Designing a nanobody against an Arf-GAP domain-containing protein

The target is an Arf-GAP domain-containing protein from Kickxellomycotina, or possibly one domain of it.

Target sequence: MQERHEKILVAMTKEPANALCADCGQPGPRWASWNIGVFLCIRCSGFHRKMGTHISKVKSISLDVWTAEQIEAIQAKGNAKVNAQYNPNAELHPPPSGDREMEQYIRNKYERRLFMTQSSRVSTPTLTHPILNGSILGPMSMDLAGP

Starting nanobody, numbered sequentially rather than by an antibody scheme: QVQLVESGGGLVQAGGSLRLSCAASGNIPSKYEVGWYRQTPGSQRELVATILARDGEFAGNTNYVDSVKGRFTISGDNAKNTVYLQMSSLKPEDTAVYYCNLQYYTKEEGVTYEYWGQGTQVTVSS

Here is the predicted structure of the unmutated complex.
Amino acid sequence: MQERHEKILVAMTKEPANALCADCGQPGPRWASWNIGVFLCIRCSGFHRKMGTHISKVKSISLDVWTAEQIEAIQAKGNAKVNAQYNPNAELHPPPSGDREMEQYIRNKYERRLFMTQSSRVSTPTLTHPILNGSILGPMSMDLAGP
Amino acid sequence: QVQLVESGGGLVQAGGSLRLSCAASGNIPSKYEVGWYRQTPGSQRELVATILARDGEFAGNTNYVDSVKGRFTISGDNAKNTVYLQMSSLKPEDTAVYYCNLQYYTKEEGVTYEYWGQGTQVTVSS
């Protein structure tokens, strides 16, 4: 079971997008955040650990035991899909080279979500039908004026 | 507190063979992963092969990059705390500095450890 799960993860890392660390681009990642769904080098995995398990749940491909649920979770995502969500305009947000800067970059990416576009974020529907028709339910005014 | 020393590099003709060694010393944990990486000038290090060690035994959990599959074999010698990379059918594109890497993780502390050797040059002439 554990050997089979490791082989699944290794096969995933051979796909071009997963063959590079999702955050810094270093080849040959051997770590992962299974809830976010990315493969990471050891350095970036350490910065993920510093954010806390409420944001990122880090495991080693080989040194940790993965559950079937965790395997299914990362199989549903991968570096390309996650980066399309968290960093869709990657050329505008290149990863820095220094450790201190990289730690902040990772927090900005996943904790603060600063690299997402408007369409990648959760948005509140905008009312296109004003209250000109006499609707008395003003607090549906829980109306969709922002979150 | 782990030290890694690579050896076995050198110059070889295309089609030839070399065996690299990575000797580990110091406070070696019971469970760890050893990897061989290679690097050419102007490029990042590329993972070549990995092997898992458990309880001081190399358990046979091995992985290879596709470009070396069938030509390279990673193995270990428990008694010597040494990992080998047997390279056969060498090609000029295998020319690189080869580095040994050791990683482990302590669940109790939540801390990862990583160690690198100094590297050994492999040059494959055409």
């Amino acid at each position: 079971m554990q050997e089979r799960h490791e082989k699944i993860l290794v096969a995933m890392t051979k796909e071009p997008a997963n063959a590079l660390c999702a955050d810094c681009g270093q080849p040959g990642p051997r770590w992962a955040s299974w809830n976010i769904g990315v493969f990471l080098c050891i350095r970036c995995s350490g910065f993920h650990r510093k954010m806390g398990t409420h944001i990122s749940k880090v495991k080693s491909i080989s040194l940790d035991v993965w559950t079937a649920e965790q395997i299914e979770a990362i199989q549903a995502k991968g570096n390309a899909k996650v980066n399309a969500q968290y960093n869709p305009n990657a050329e505008l947000h290149p990863p820095p080279s220094g450790d201190r800067e990289m730690e902040q970059y990772i927090r900005n990416k996943y904790e603060r979500r600063l690299f997402m576009t408007q369409s990648s974020r959760v948005s509140t529907p905008t009312l296109t039908h004003p209250i000109l028709n006499g609707s008395i339910l003003g607090p549906m005014s829980m109306d969709l004026a922002g979150p | 507190q782990v030290q890694l020393v690579e050896s076995g590099g050198g110059l070889v003709q295309a089609g030839g063979s070399l065996r690299l060694s990575c000797a580990a010393s110091g406070n070696i944990p019971s469970k760890y992963e050893v990897g061989w990486y290679r690097q050419t000038p102007g490029s990042q290090r590329e993972l070549v092969a990995t092997i898992l060690a458990r309880d001081g035994e190399f358990a046979g959990n091995t992985n290879y990059v596709d470009s070396v599959k069938g030509r390279f074999t990673i193995s270990g010698d428990n008694a010597k705390n040494t990992v080998y990379l047997q390279m056969s059918s060498l090609k000029p594109e295998d020319t690189a500095v080869y580095y040994c890497n050791l990683q482990y993780y302590t669940k109790e502390e939540g801390v990862t450890y990583e160690y690198w050797g100094q590297g050994t040059q492999v040059t494959v002439s055409s």

Every structure here is computed, and every verdict on binding is a prediction drawn from a modelled interface, not a measurement.

What happens when the binder takes Glu33Leu in CDR1 and Tyr105Phe in CDR3?

Prediction: The pair is predicted to destabilize the complex greatly. Glu33 forms a salt bridge with target Arg30, and Tyr105 hydrogen-bonds to target Arg49. Neither replacement can offer those bonds, but the variant cannot be placed reliably on the target, so the cause is uncertain.

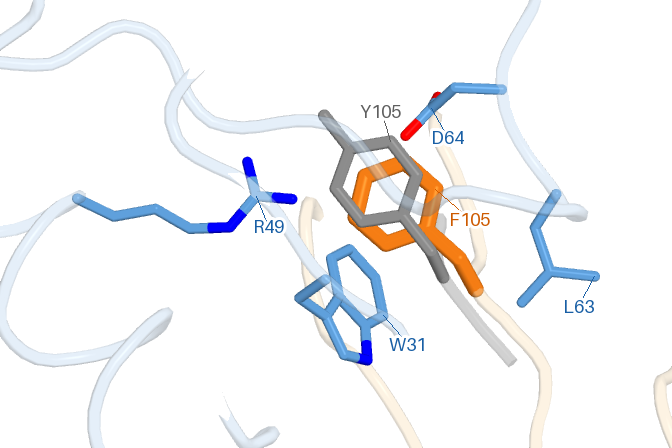
Tyr105Phe, with the old side chain gray, the new one orange, and target Trp31, Arg49, Leu63 and Asp64 blue. Here and below, any dashes link polar atoms that lie close in one sampled model; some don't hold up in repeat predictions, and the text doesn't count them.

How does the starting design respond to Leu52Val in CDR2 and Thr106Asp in CDR3?

Prediction: It becomes a better predicted binder and the best design so far. Leu52 only grazes target Ser62 and Leu63, whereas the shorter valine settles against them, and binder Arg54 gains a hydrogen bond to the Ser62 backbone. Position 106 makes no lasting contact either way, so valine is the likelier contributor, though it is not tested alone.

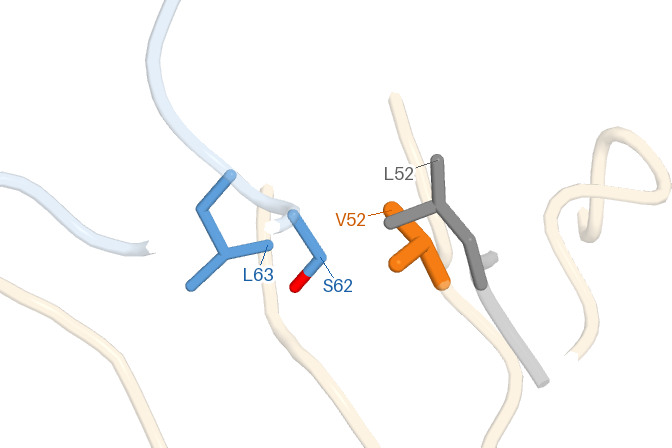
Leu52Val beside target Ser62 and Leu63.

Building on that design, what does Lys31Tyr in CDR1 do?

Prediction: It gives a poorer predicted binder and is dropped. Lysine rests against target Leu63 and hydrogen-bonds to its backbone, while tyrosine hardly meets it. A rigid ring may fit this loop less readily than a flexible chain.

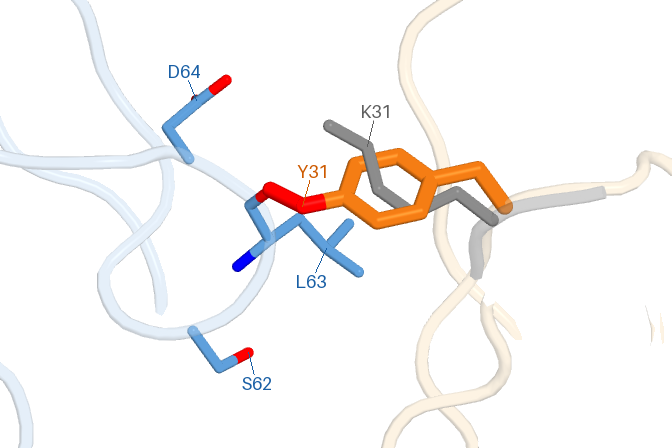
Lys31Tyr near target Ser62, Leu63 and Asp64.

What about Glu57Lys in CDR2 with Thr112Pro in CDR3?

Prediction: These edits are predicted to stabilize the complex, and both are kept. Position 57 has no persistent contact before or after. Thr112 lies against target Trp31 and Ile42, and proline lies against Ile42 and Gly46. Its compact ring may suit that helix or steady the binder's loop, but the charge reversal at 57 could also contribute.

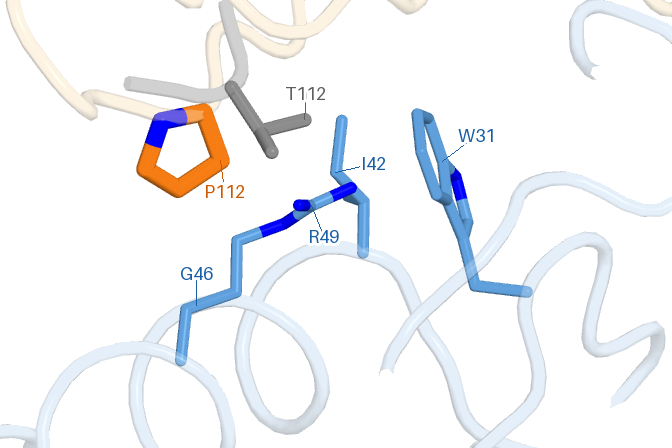
Thr112Pro with target Trp31, Ile42, Gly46 and Arg49.

What follows from Glu33Asp, which shortens a CDR1 acid by one carbon?

Prediction: The result is a better predicted binder, now the best design so far. Aspartate keeps the salt bridge to target Arg30 but gives up a hydrogen bond to target Ser62. Binder Asn101 and Gln103 gain contacts with Arg30, and framework Tyr37 bonds to the backbone of target Gly28. The shorter acid plausibly lets these residues move closer.

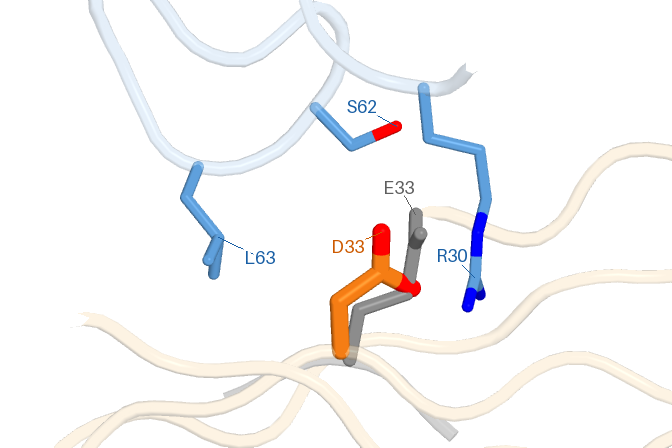
Glu33Asp beside target Arg30, Ser62 and Leu63.

Where do Ala53Arg in CDR2 and Pro112Leu in CDR3 take this design?

Prediction: They make it a far poorer predicted binder and are discarded. Leucine spreads over target Trp31, Ile42, Ser45 and Arg49 but leaves Gly46. Arg53 finds no stable partner, and its neighbour Val52 loses target Leu63. Added bulk at either position may disturb the fit.

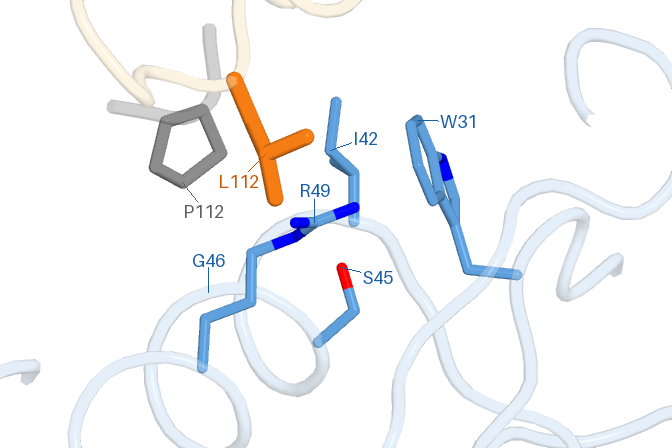
Pro112Leu among target Trp31, Ile42, Ser45, Gly46 and Arg49.

How do Tyr32Asn in CDR1 and Arg54Tyr in CDR2 fare?

Prediction: They are predicted to destabilize the complex, so neither stays. Position 32 skims target Leu63 in both forms. Tyr54 keeps the bond to the target's Ser62 backbone and adds contact with Leu63, but binder Tyr105 loses target Ile42 and Ser45. The missing positive charge may matter, though the contacts do not settle it.

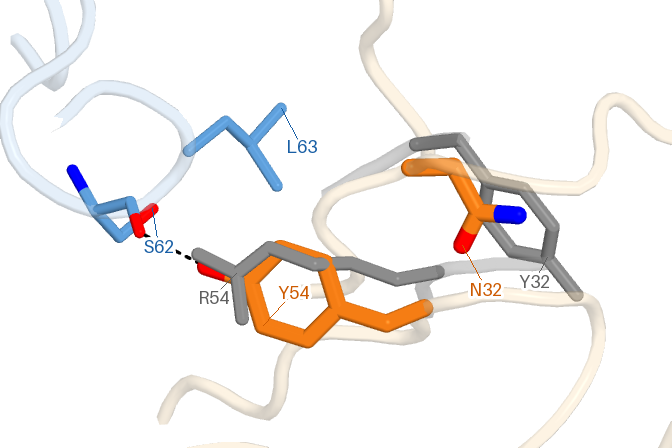
Arg54Tyr and Tyr32Asn near target Ser62 and Leu63.

What if Lys31Gln removes a charge from CDR1?

Prediction: Predicted stability is about unchanged, and lysine stays. Glutamine makes less contact with target Leu63, but binder Arg54 now engages that residue, perhaps compensating. Binder Tyr105 again loses target Ile42 and Ser45, so that loss need not be costly.

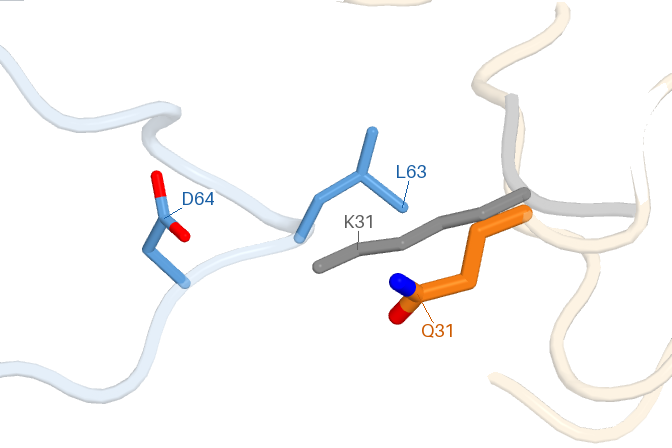
Lys31Gln beside target Leu63 and Asp64.

What comes of Val34Ile in CDR1 with Tyr104Leu in CDR3?

Prediction: This is a poorer predicted binder, and it is set aside. Both positions only brush the target before and after, suggesting an indirect effect. Among other shifts, binder Val52 loses target Leu63, and framework Asn63 loses its hydrogen bond to target Glu6.

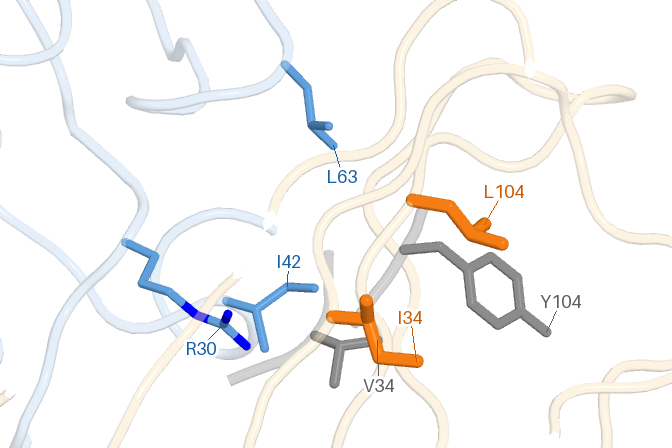
Val34Ile and Tyr104Leu with target Arg30, Ile42 and Leu63.

What if an acid moves from CDR1 to CDR3, through Asp33Asn and Tyr104Asp?

Prediction: A large destabilization is predicted, and the edits are dropped. No dependable bound arrangement emerges, so the new contacts are unknown. Neutral asparagine cannot form the salt bridge with target Arg30, and losing the ring at 104 may also unsettle CDR3.

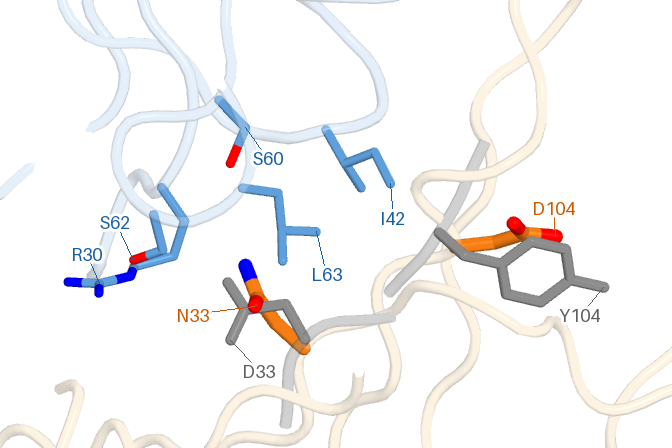
Asp33Asn and Tyr104Asp with target Arg30, Ile42, Ser62 and Leu63.

How does Tyr105Phe behave when paired with Tyr113His, also in CDR3?

Prediction: The variant is a comparable predicted binder and is not adopted. Phenylalanine loses the hydrogen bonds to target Ser45 and Gly46 but still leans on Trp31 and Arg49, while binder position 113 remains peripheral. The hydroxyl seems dispensable here, which casts suspicion on Glu33Leu in the first trial, although the surrounding design differs.

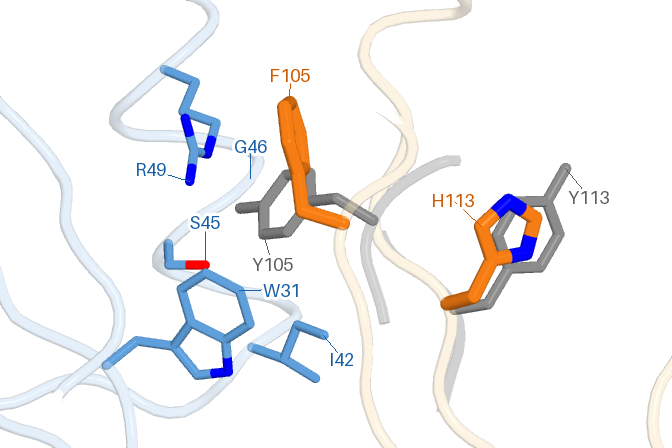
Tyr105Phe and Tyr113His near target Trp31, Ile42, Ser45 and Arg49.

What do added acids do, with Tyr32Glu in CDR1 and Pro112Glu in CDR3?

Prediction: They are predicted to destabilize the complex sharply and are rejected. Glu112 gains a salt bridge to target Arg49 but loses proline's contact with Gly46, and Glu32 stays at the margin. Stripping water from a charge beside target Trp31 and Ile42 may cost more than the bridge returns.

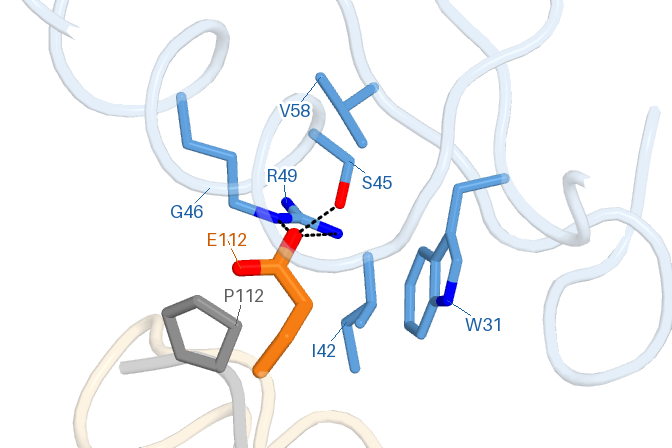
Pro112Glu among target Trp31, Ile42, Gly46 and Arg49.

And Arg54Gln in CDR2 with Asn101Glu in CDR3?

Prediction: A much poorer predicted binder results, and neither edit is kept. Glu101 turns a hydrogen bond with target Arg30 into a salt bridge, but Gln54 lets go of target Ser62. The whole binder shifts, and its Tyr37 and Leu47 lose target Gly28. The new acid may compete with binder Asp33 for Arg30.

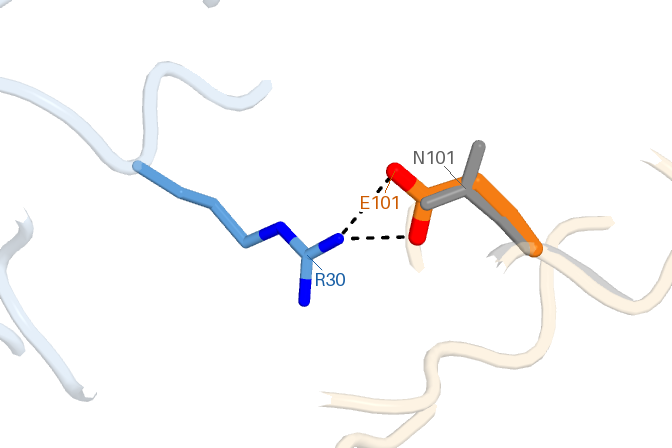
Asn101Glu beside target Arg30, with the old binder laid onto the new pose.

What is the effect of Arg54Leu in CDR2 with Tyr105Ser in CDR3?

Prediction: The complex is predicted to be strongly destabilized, so both are dropped. Leucine cannot supply arginine's hydrogen bond to the target's Ser62 backbone. Serine scarcely reaches target Trp31, where tyrosine covers both that residue and the nearby helix. Either loss could be responsible.

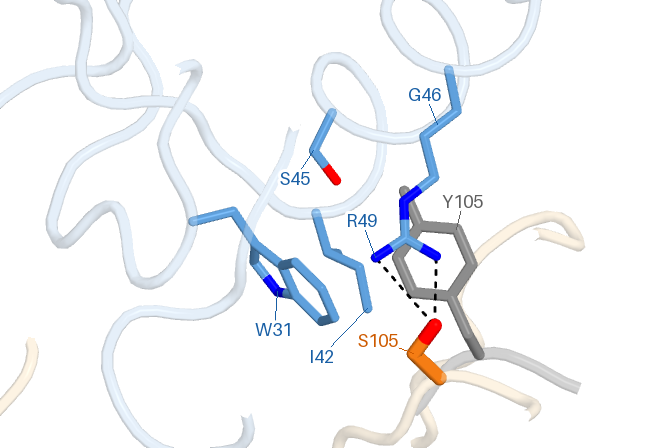
Tyr105Ser with target Trp31, Ile42, Ser45, Gly46 and Arg49.

How about Val52Ile in CDR2 with Tyr104Lys in CDR3?

Prediction: The pair yields a far poorer predicted binder and is discarded. Isoleucine retains target Ser62 but loses Leu63. Lys104 makes only glancing contact, yet its neighbour Tyr105 trades target Ile42 for Leu63 and Asp64, suggesting that Tyr104 may help position CDR3.

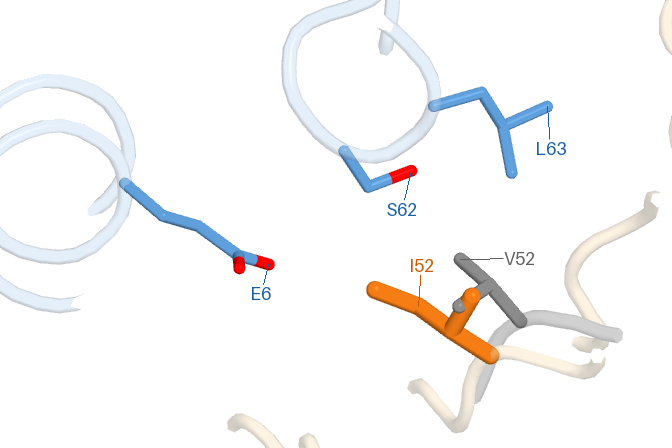
Val52Ile near target Glu6, Ser62 and Leu63.

What happens with adjacent arginines in CDR1, Lys31Arg and Tyr32Arg?

Prediction: Predicted stability stays about level, and the best design so far stands. Arg31 adds a salt bridge to target Asp64 and a hydrogen bond to the Leu63 backbone, while Arg32 remains marginal. Binder Tyr105 loses target Ile42 and Ser45, and the new bonds bring no evident net gain.

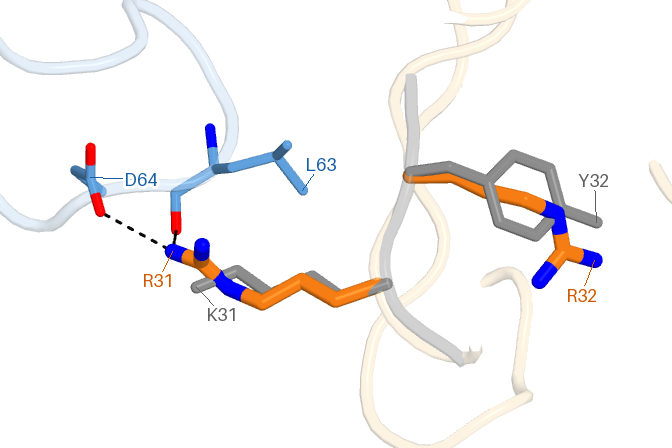
Lys31Arg and Tyr32Arg beside target Leu63 and Asp64.

The best design overall carries Glu33Asp, Leu52Val, Glu57Lys, Thr106Asp and Thr112Pro. It is a far better predicted binder than the start, with a confidently modelled interface.

Final sequence: QVQLVESGGGLVQAGGSLRLSCAASGNIPSKYDVGWYRQTPGSQRELVATIVARDGKFAGNTNYVDSVKGRFTISGDNAKNTVYLQMSSLKPEDTAVYYCNLQYYDKEEGVPYEYWGQGTQVTVSS

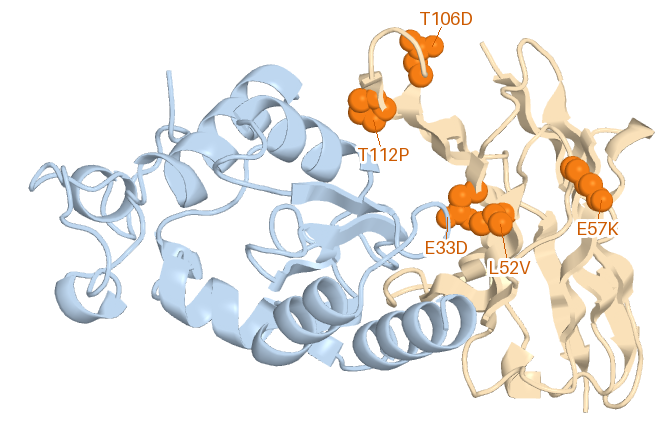
The final complex, with the target pale blue, the binder pale orange and side chains that differ from the start as orange spheres.

What, then, does this target want? The predictions favor a short acid at binder position 33 facing target Arg30, the only improvement traced to a single edit, with neutral Asn101 and Gln103 alongside. They favor an aromatic ring at 105 against target Trp31 and Arg49. Judging from paired edits, they also favor compact proline at 112 on the target's helix, and valine at 52 with arginine at 54 on its Ser62 and Leu63 loop. The unedited framework contributes contacts too: Tyr37 and Leu47 meet target Gly28, Asn61 and Asn63 meet target Glu6, and Asp66 pairs with target Lys14.

The predictions tolerate lysine, glutamine or arginine at binder position 31, but disfavor tyrosine. With less certainty about individual edits, they disfavor replacing Tyr104 or Arg54, enlarging 112, or adding an acid at 101. An extra salt bridge is no assurance of a better predicted binder.